# Shaping a minibinder against a SocA-like Panacea domain

The starting design is a helical minibinder of 63 residues for which prediction finds no convincing seat on its target, an antitoxin SocA-like Panacea domain-containing protein from Bacillales.

Target sequence: MTDIRHILRYFAIHYPYKNELSKTRITKMVYLADWFSSQRHHKQMTKIKWYFDHYGPYVSDVYDAAKKDNKLKIVEEFSAYGSPKLLIALKSKDSLGLEELDKKETKILDKVIEETKTLNWSEFIDYVYSTYPIKNKARYNFLNLAEMAKDEEIEN

Starting binder: EIERLFREFLSRDRGDFKARFEAFARLLRREFGLDVRFPPGKDGEENLAYIYYTIRDYLRAQQ

The two are predicted to dock like this:
Amino acid sequence: MTDIRHILRYFAIHYPYKNELSKTRITKMVYLADWFSSQRHHKQMTKIKWYFDHYGPYVSDVYDAAKKDNKLKIVEEFSAYGSPKLLIALKSKDSLGLEELDKKETKILDKVIEETKTLNWSEFIDYVYSTYPIKNKARYNFLNLAEMAKDEEIEN
Amino acid sequence: EIERLFREFLSRDRGDFKARFEAFARLLRREFGLDVRFPPGKDGEENLAYIYYTIRDYLRAQQ
Repeated sequence: MTDIRHILRYFAIHYPYKNELSKTRITKMVYLADWFSSQRHHKQMTKIKWYFDHYGPYVSDVYDAAKKDNKLKIVEEFSAYGSPKLLIALKSKDSLGLEELDKKETKILDKVIEETKTLNWSEFIDYVYSTYPIKNKARYNFLNLAEMAKDEEIEN
Repeated sequence: EIERLFREFLSRDRGDFKARFEAFARLLRREFGLDVRFPPGKDGEENLAYIYYTIRDYLRAQQ
């Protein structure tokens, strides 16, 4: 059973550029995890109902989980452009529960990290925008990622 | 054009970020008819993404 908190803790400890792990970036990284899981394992890792908003794939679930997690903290910082941003950082390394993530899950999470770690802000946003669900669904709709992964497979 | 103005906006020296965004949003409405509002509770990166996507949608519609 994949808990959002374990995913966030995994990203917080394993993402190499801690100062880039913003609220926006980690939310999109969870989206990518659910998309990659839908492609490979035919279901999302989480039960999040992703929504295609004017901010891209967006929900409050990720930030809400981060705020409630006693192993995480929210740090206010500034972007390279001088804009305020919120970072999701590890508060305690004790009892993280990462052993609840199996190999299939950690492989997905590692792929998300590897695909995104070198992308600057605009490249990261473009990467998310290039995924099949965002390219093939009209804005302001829920995204059924499992169904869309099946659709993508049929089209190829 | 609008994409150049956005890049120029991003390159300006740091100041009151909220005020700079609000001024740019007013420029987008006045010059391009784009209505960009910052919902309460969104951080600066989300507001930047909103502007970026709004501009990308506008440019796509011009083609």

All structures and binding effects here are model predictions, and experiments might show otherwise.

Each trial mutates the best design so far, called the reference, and its mutations are carried forward only if the variant improves on it. Target residues are always identified as such; all others belong to the binder.

## The third helix and its surroundings

Trial 1 puts Glu46Asp/Tyr53Arg/Arg56Lys on the binder, and predicted binding goes up relative to the start. A defined complex appears, with all three new side chains touching the target from helix 3. Asp46 forms a salt bridge with target Lys23 and a hydrogen bond with target Thr24. Arg53 lies against target Ile125 and Tyr129, and both it and Lys56 pair with target Asp126. Complementary charges at two points along the helix plausibly fix its position. This variant becomes the reference.

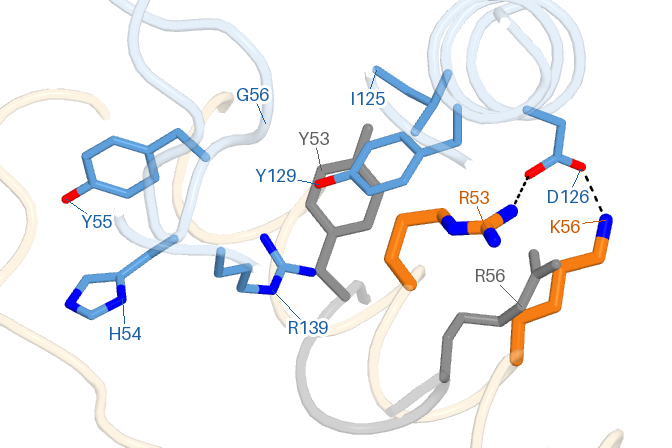
Tyr53Arg/Arg56Lys near target Ile125, Asp126 and Tyr129, with old side chains gray, new ones orange and target residues blue. In every panel, a dashed line is a polar contact in that particular model; the description keeps to bonds found in a majority of the models.

Trial 2 introduces Phe17Met/Gly41Gln/Leu48Thr, and the computed consequence for complex formation is a large loss. In the reference, Phe17 rests on target Ser83 and Pro84, and Leu48 on target Tyr81 and Trp121. The variant cannot be placed reliably, perhaps in part because a small, polar threonine covers those aromatic rings poorly.

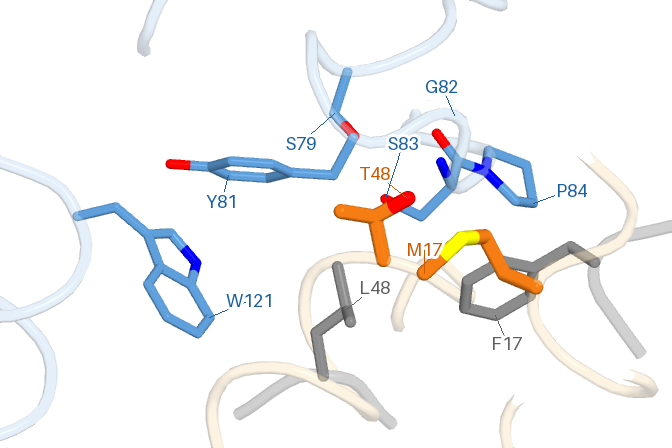
Leu48Thr/Phe17Met laid onto the reference pose, near target Tyr81, Pro84 and Trp121.

In trial 3, the Phe17Asp/Gly44Arg/Glu45Leu/Asp46Asn variant is predicted to bind far more weakly than the reference. Gly44 and Glu45 normally make backbone hydrogen bonds with target Pro84, and Glu45 also bonds to target Ser22 and Thr24. Leucine has no polar side-chain atoms, and asparagine has no charge for target Lys23, which may explain why no clear complex survives.

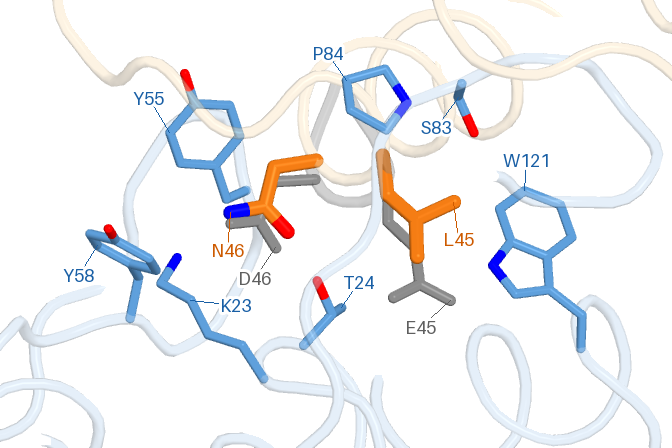
Glu45Leu/Asp46Asn laid onto the reference pose, near target Lys23, Thr24 and Pro84.

Trial 4 makes Leu10Val/Asp46Thr/Tyr50Asn, and modelled binding drops sharply. Threonine cannot maintain the salt bridge to target Lys23, while the other mutations shrink side chains that meet target Tyr81 (from position 10) and target His54 and Arg139 (from position 50). The binder's placement becomes uncertain, so no new contacts can be assigned.

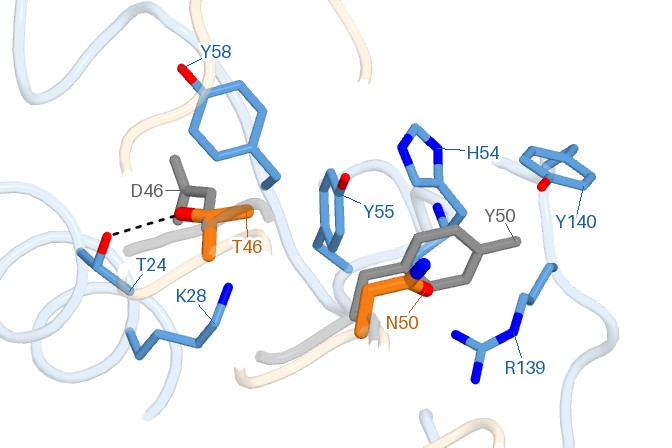
Asp46Thr/Tyr50Asn beside target Thr24, His54, Tyr55 and Arg139.

For Arg14Lys/Glu45Ile/Tyr52His, in trial 5, the predicted effect on complex formation is a large loss, with no dependable pose. Arg14 has no lasting target contact at this stage, making the other sites likelier causes. Isoleucine cannot hydrogen-bond to target Ser22 and Thr24 as glutamate does, and histidine offers less surface than Tyr52 for target Trp121, Ser122 and Ile125.

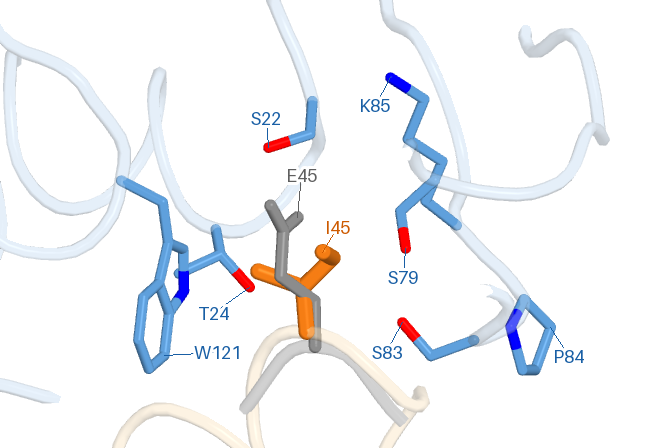
Glu45Ile among target Ser22, Thr24, Pro84 and Lys85.

The Phe17Leu/Asp43Trp/Glu45His variant of trial 6 is expected to bind much more weakly than the reference. It gives up both the Asp43 salt bridge to target Lys23 and the carboxylate beside target Ser22 and Thr24, and finds no settled orientation. Bulky rings appear to be poor substitutes for acids on this polar patch.

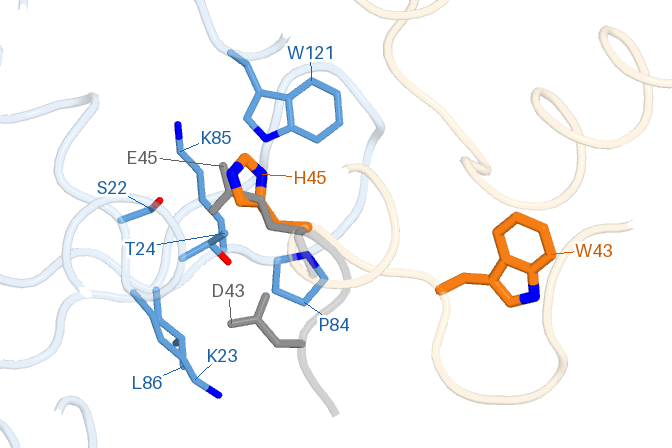
Glu45His/Asp43Trp near target Ser22, Lys23, Thr24 and Lys85.

## The middle of the interface

Trial 7 places Pro39Lys/Lys42Gly/Ala49Glu on the binder, and predicted binding rises. Where Ala49 touches only target Ile125, Glu49 adds a salt bridge to target Lys28 and a hydrogen bond to target Tyr129. In the loop, position 39 shifts from target His54 to target Tyr55, and Gly42 grazes target Tyr58. The glutamate is the most evident explanation, though its effect is not isolated. All three mutations are carried forward.

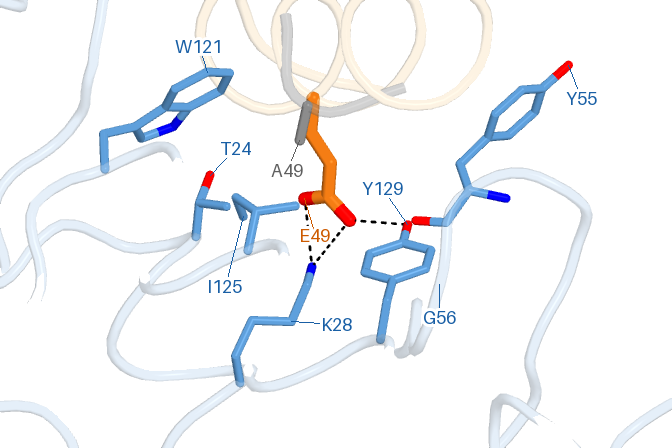
Ala49Glu with target Lys28, Ile125 and Tyr129.

Trial 8 introduces Leu10Phe/Glu45Asp/Tyr52Leu, and the computed result is a large loss, leaving no trustworthy complex. Aspartate keeps the charge at position 45 but may fall short of target Ser22 and Thr24. Leucine lacks both the ring that Tyr52 sets against target Trp121 and the hydroxyl available to target Asp126.

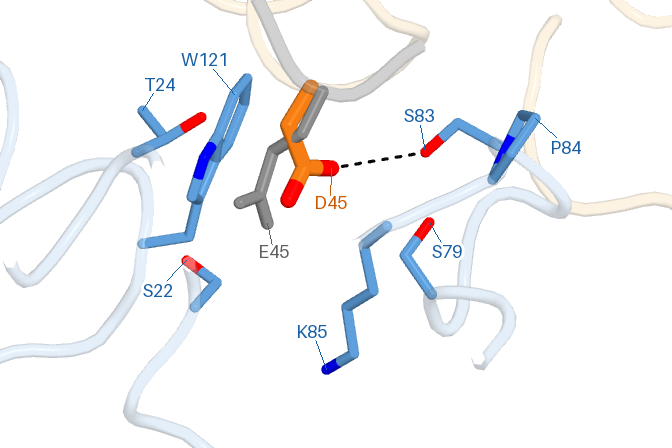
Glu45Asp near target Ser22, Thr24 and Lys85.

In trial 9, the Leu10Arg/Arg14Leu/Glu49Asp variant is predicted to bind more weakly than the reference. Asp49 still pairs with target Lys28 but no longer reaches target Tyr129, suggesting that length matters as well as charge. Arg10 stays against target Tyr81, while Leu14 loses the contact Arg14 now makes with target Phe78.

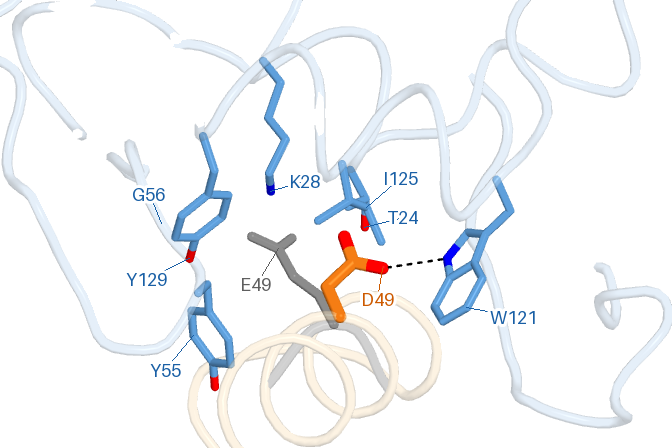
Glu49Asp with target Lys28, Ile125 and Tyr129.

Trial 10 makes Ser11Met/Asp43Ile/Asp46Glu/Tyr52Gln, and modelled binding falls steeply. Ile43 trades the salt bridge with target Lys23 for contact with target Leu86. Glu46 keeps its own bridge but loses the hydrogen bond to target Thr24. Gln52 bonds to target Ser122 and Asp126 yet leaves target Ile125, so its added hydrogen bonds apparently cannot cover the combined cost.

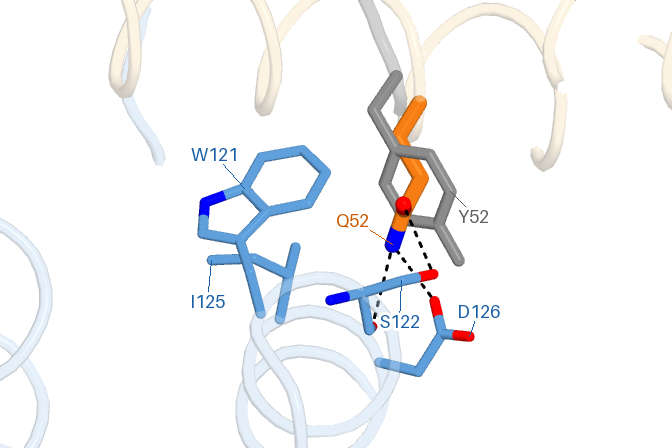
Tyr52Gln beside target Trp121, Ser122, Ile125 and Asp126.

For Arg14Tyr/Glu49Arg/Tyr52Phe, in trial 11, the predicted consequence is a large loss. Arginine puts a positive charge where Glu49 pairs with target Lys28, and phenylalanine has no hydroxyl for target Asp126. Repulsion is a reasonable inference, although the variant's pose is too uncertain to show it.

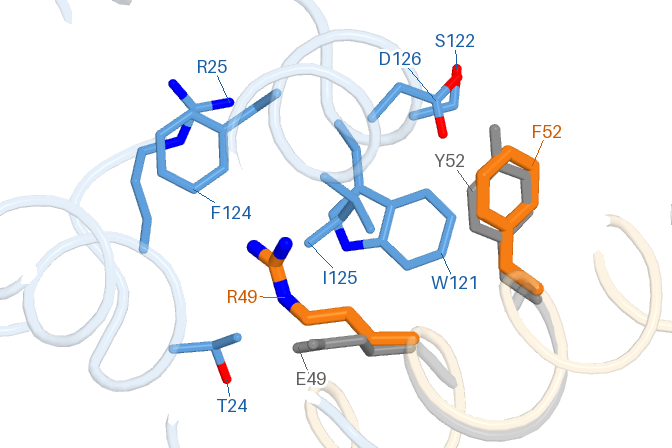
Glu49Arg/Tyr52Phe laid onto the reference pose, near target Trp121, Ile125 and Asp126.

The Leu10Pro/Phe17Leu/Glu49Pro/Arg53Gln variant of trial 12 is expected to bind far more weakly, and has no well-defined placement. It removes the charges that positions 49 and 53 present to target Lys28 and Asp126. Prolines, which cannot donate a backbone hydrogen bond, may also distort helices 1 and 3.

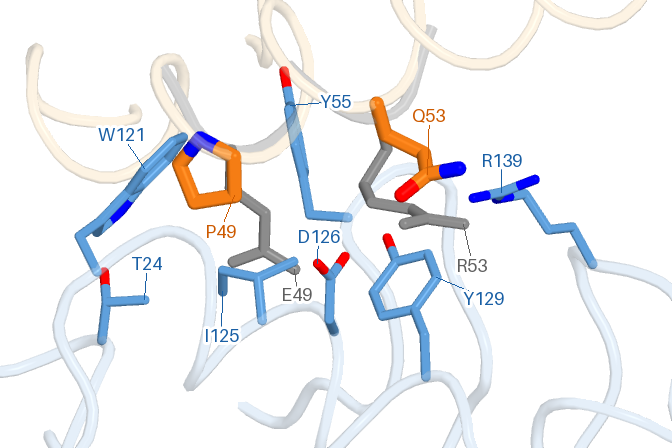
Glu49Pro/Arg53Gln near target Ile125, Asp126 and Tyr129.

Trial 13 puts Leu48Ile/Glu49Ala/Arg53Tyr on the binder, and predicted binding goes down. Ile48 keeps target Trp121 but loses target Tyr81, and the salt bridges from positions 43, 49 and 53 disappear. Tyr53 spreads over target Tyr55, Gly56, Ile125 and Tyr129, and Asp57 pairs with target Arg139, which may compensate in part.

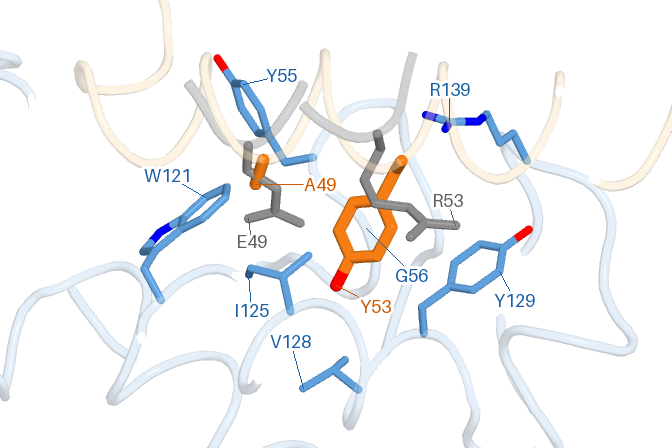
Arg53Tyr/Glu49Ala near target Tyr55, Trp121, Tyr129 and Arg139.

Trial 14 introduces Leu10Gly/Phe17Arg/Glu49Gln, and the computed effect on complex formation is a large loss. Gln49 retains the hydrogen bond to target Tyr129 but, being neutral, forms no salt bridge with target Lys28. Gly10 only brushes target Tyr81 and Arg17 loses target Ser83, so thinner packing may share the blame.

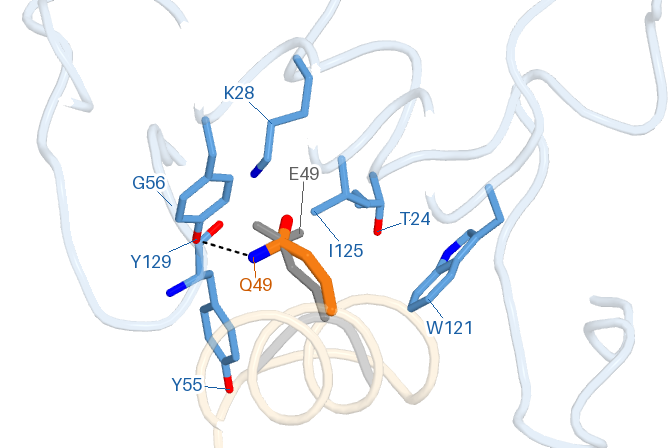
Glu49Gln with target Lys28, Tyr55 and Tyr129.

## The loops and the core behind the interface

In trial 15, the Lys39Asn/Gly41Tyr/Arg53Tyr variant and the reference are predicted to bind about equally. Positions 39 and 41 keep their contacts with target Tyr55 and Tyr58, the latter through the backbone. Tyr53 gives up the bridge to target Asp126 but lies against target Tyr129 and Arg139, while Asp57 pairs with that arginine. The exchanges seem to balance, and the reference stands.

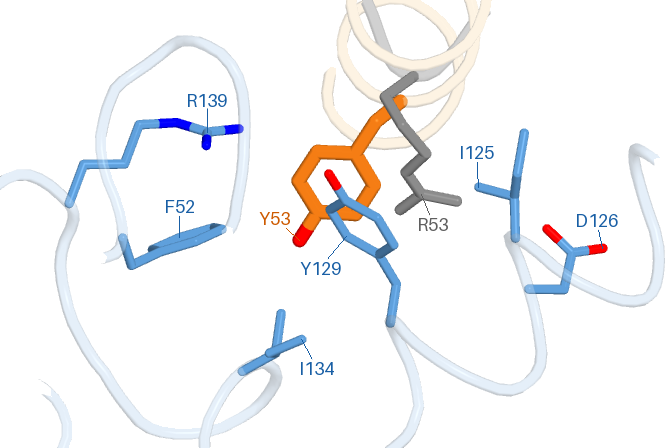
Arg53Tyr beside target Asp126, Tyr129 and Arg139.

Trial 16 makes Glu1Asp/Arg14Lys/Gly41Glu, and modelled binding goes up. Position 14 moves from target Phe78 to target Gly82. Position 41 loses its backbone hydrogen bond to target Tyr58 and merely skims the surface, and position 1 has no stable contact either way. These contacts do not readily explain the gain. All three mutations enter the reference.

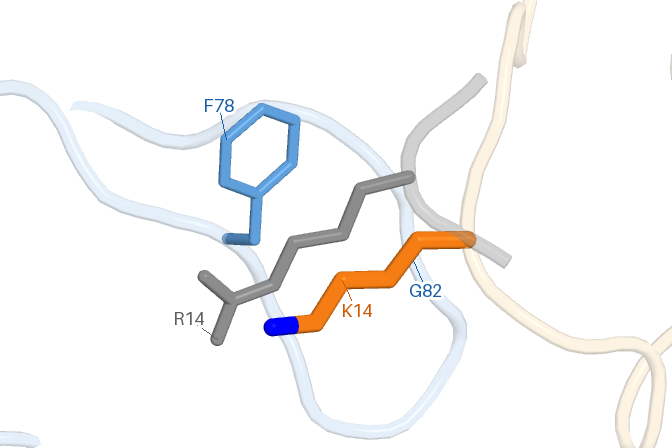
Arg14Lys with target Phe78 and Gly82.

For Phe21Tyr/Phe38Tyr/Ile55Val/Leu59Ala, in trial 17, the predicted consequence is a gain. None of these residues touches the target consistently, before or after. Elsewhere, Phe17 gains contact with target Gly82, and Asn47 packs against and hydrogen-bonds to target Tyr55. The effect may be indirect, through adjusted packing within the binder. This variant becomes the reference.

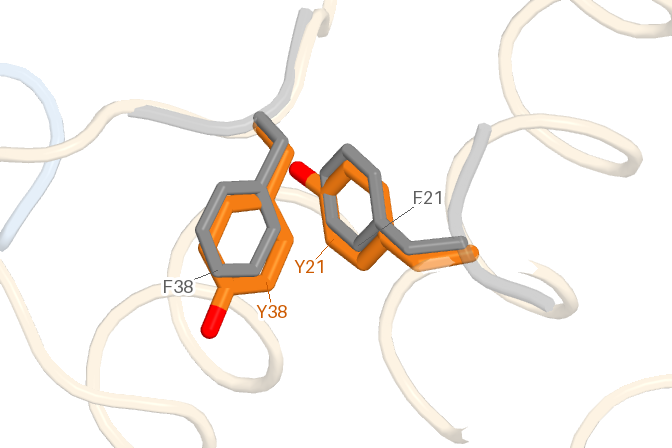
Phe21Tyr/Phe38Tyr, with no target residue near enough to be drawn.

## The surface around target Lys23 and Lys28

The Lys39His/Glu41Met/Asp43Phe/Glu49Arg variant of trial 18 is expected to bind far more weakly than the reference. Arg49 still hydrogen-bonds to target Tyr129, but sits close to the like charge of target Lys28. Phe43 leaves target Lys23 for target Pro84, Lys85 and Leu86, and Gly44 loses its backbone bond to that proline. The new packing seems a poor exchange for the broken charge pairs.

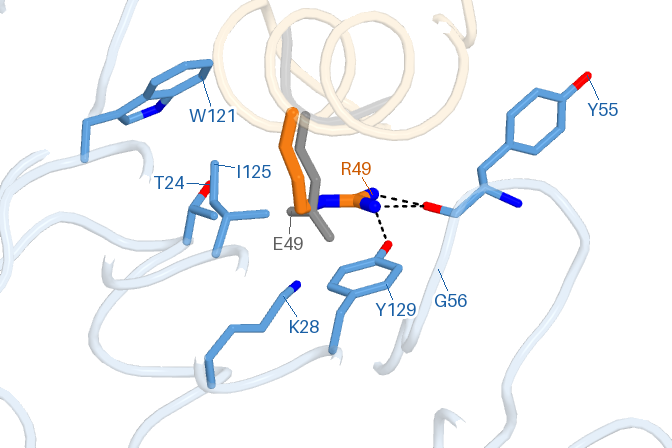
Glu49Arg near target Lys28, Tyr55 and Tyr129.

Trial 19 puts Lys14Arg/Glu49Leu/Arg53Tyr on the binder, and predicted binding drops sharply. Arg14 loses the hold Lys14 has on target Ala80, Tyr81 and Gly82. Leu49 nestles against target Thr24, Trp121 and Ile125, and Tyr53 packs broadly, but neither can form a salt bridge. Since Tyr53 is tolerated in trial 15, positions 49 and 14 are the likelier causes.

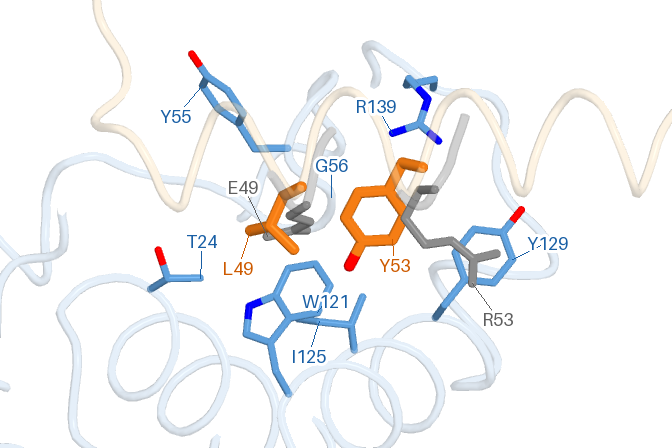
Glu49Leu/Arg53Tyr near target Trp121, Ile125, Tyr129 and Arg139.

## The interface as a whole

The best design is the variant from trial 17, which also carries the mutations of trials 1, 7 and 16. It has a confidently modelled interface and is predicted to bind far better than the start.

Final binder: DIERLFREFLSRDKGDFKARYEAFARLLRREFGLDVRYKPEGDGEDNLEYIYRTVKDYARAQQ

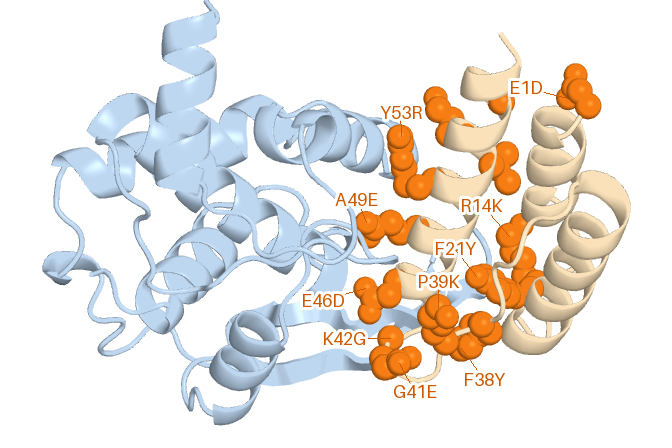
The final complex, with the target pale blue, the binder pale orange and side chains that differ from the start as orange spheres.

Because every trial combines mutations, preferences at single positions remain inferences. Above all, the predictions favor acids around the beginning of helix 3: Asp43 and Asp46 for target Lys23, Glu45 for target Ser22 and Thr24, and Glu49, long enough to reach both target Lys28 and Tyr129. The backbones of Gly44 and Glu45 hold this end against target Pro84.

Along the helix, they favor hydrophobic Leu48 against target Tyr81 and Trp121, and Tyr52, with a ring for target Trp121 and Ile125 and a hydroxyl for target Asp126. Arg53 and Lys56 complement that same acid, although tyrosine can serve at position 53. At the flanks, Leu10, Lys14 and Phe17 cover the target stretch from Ala80 to Pro84, while Lys39, Asn47 and Tyr50 engage target His54 and Tyr55 between them.

The predictions disfavor a positive charge facing target Lys28, replacing the interface acids with hydrophobic or neutral residues, shortening Glu45 or Glu49, giving up Tyr52, and placing proline within the helices.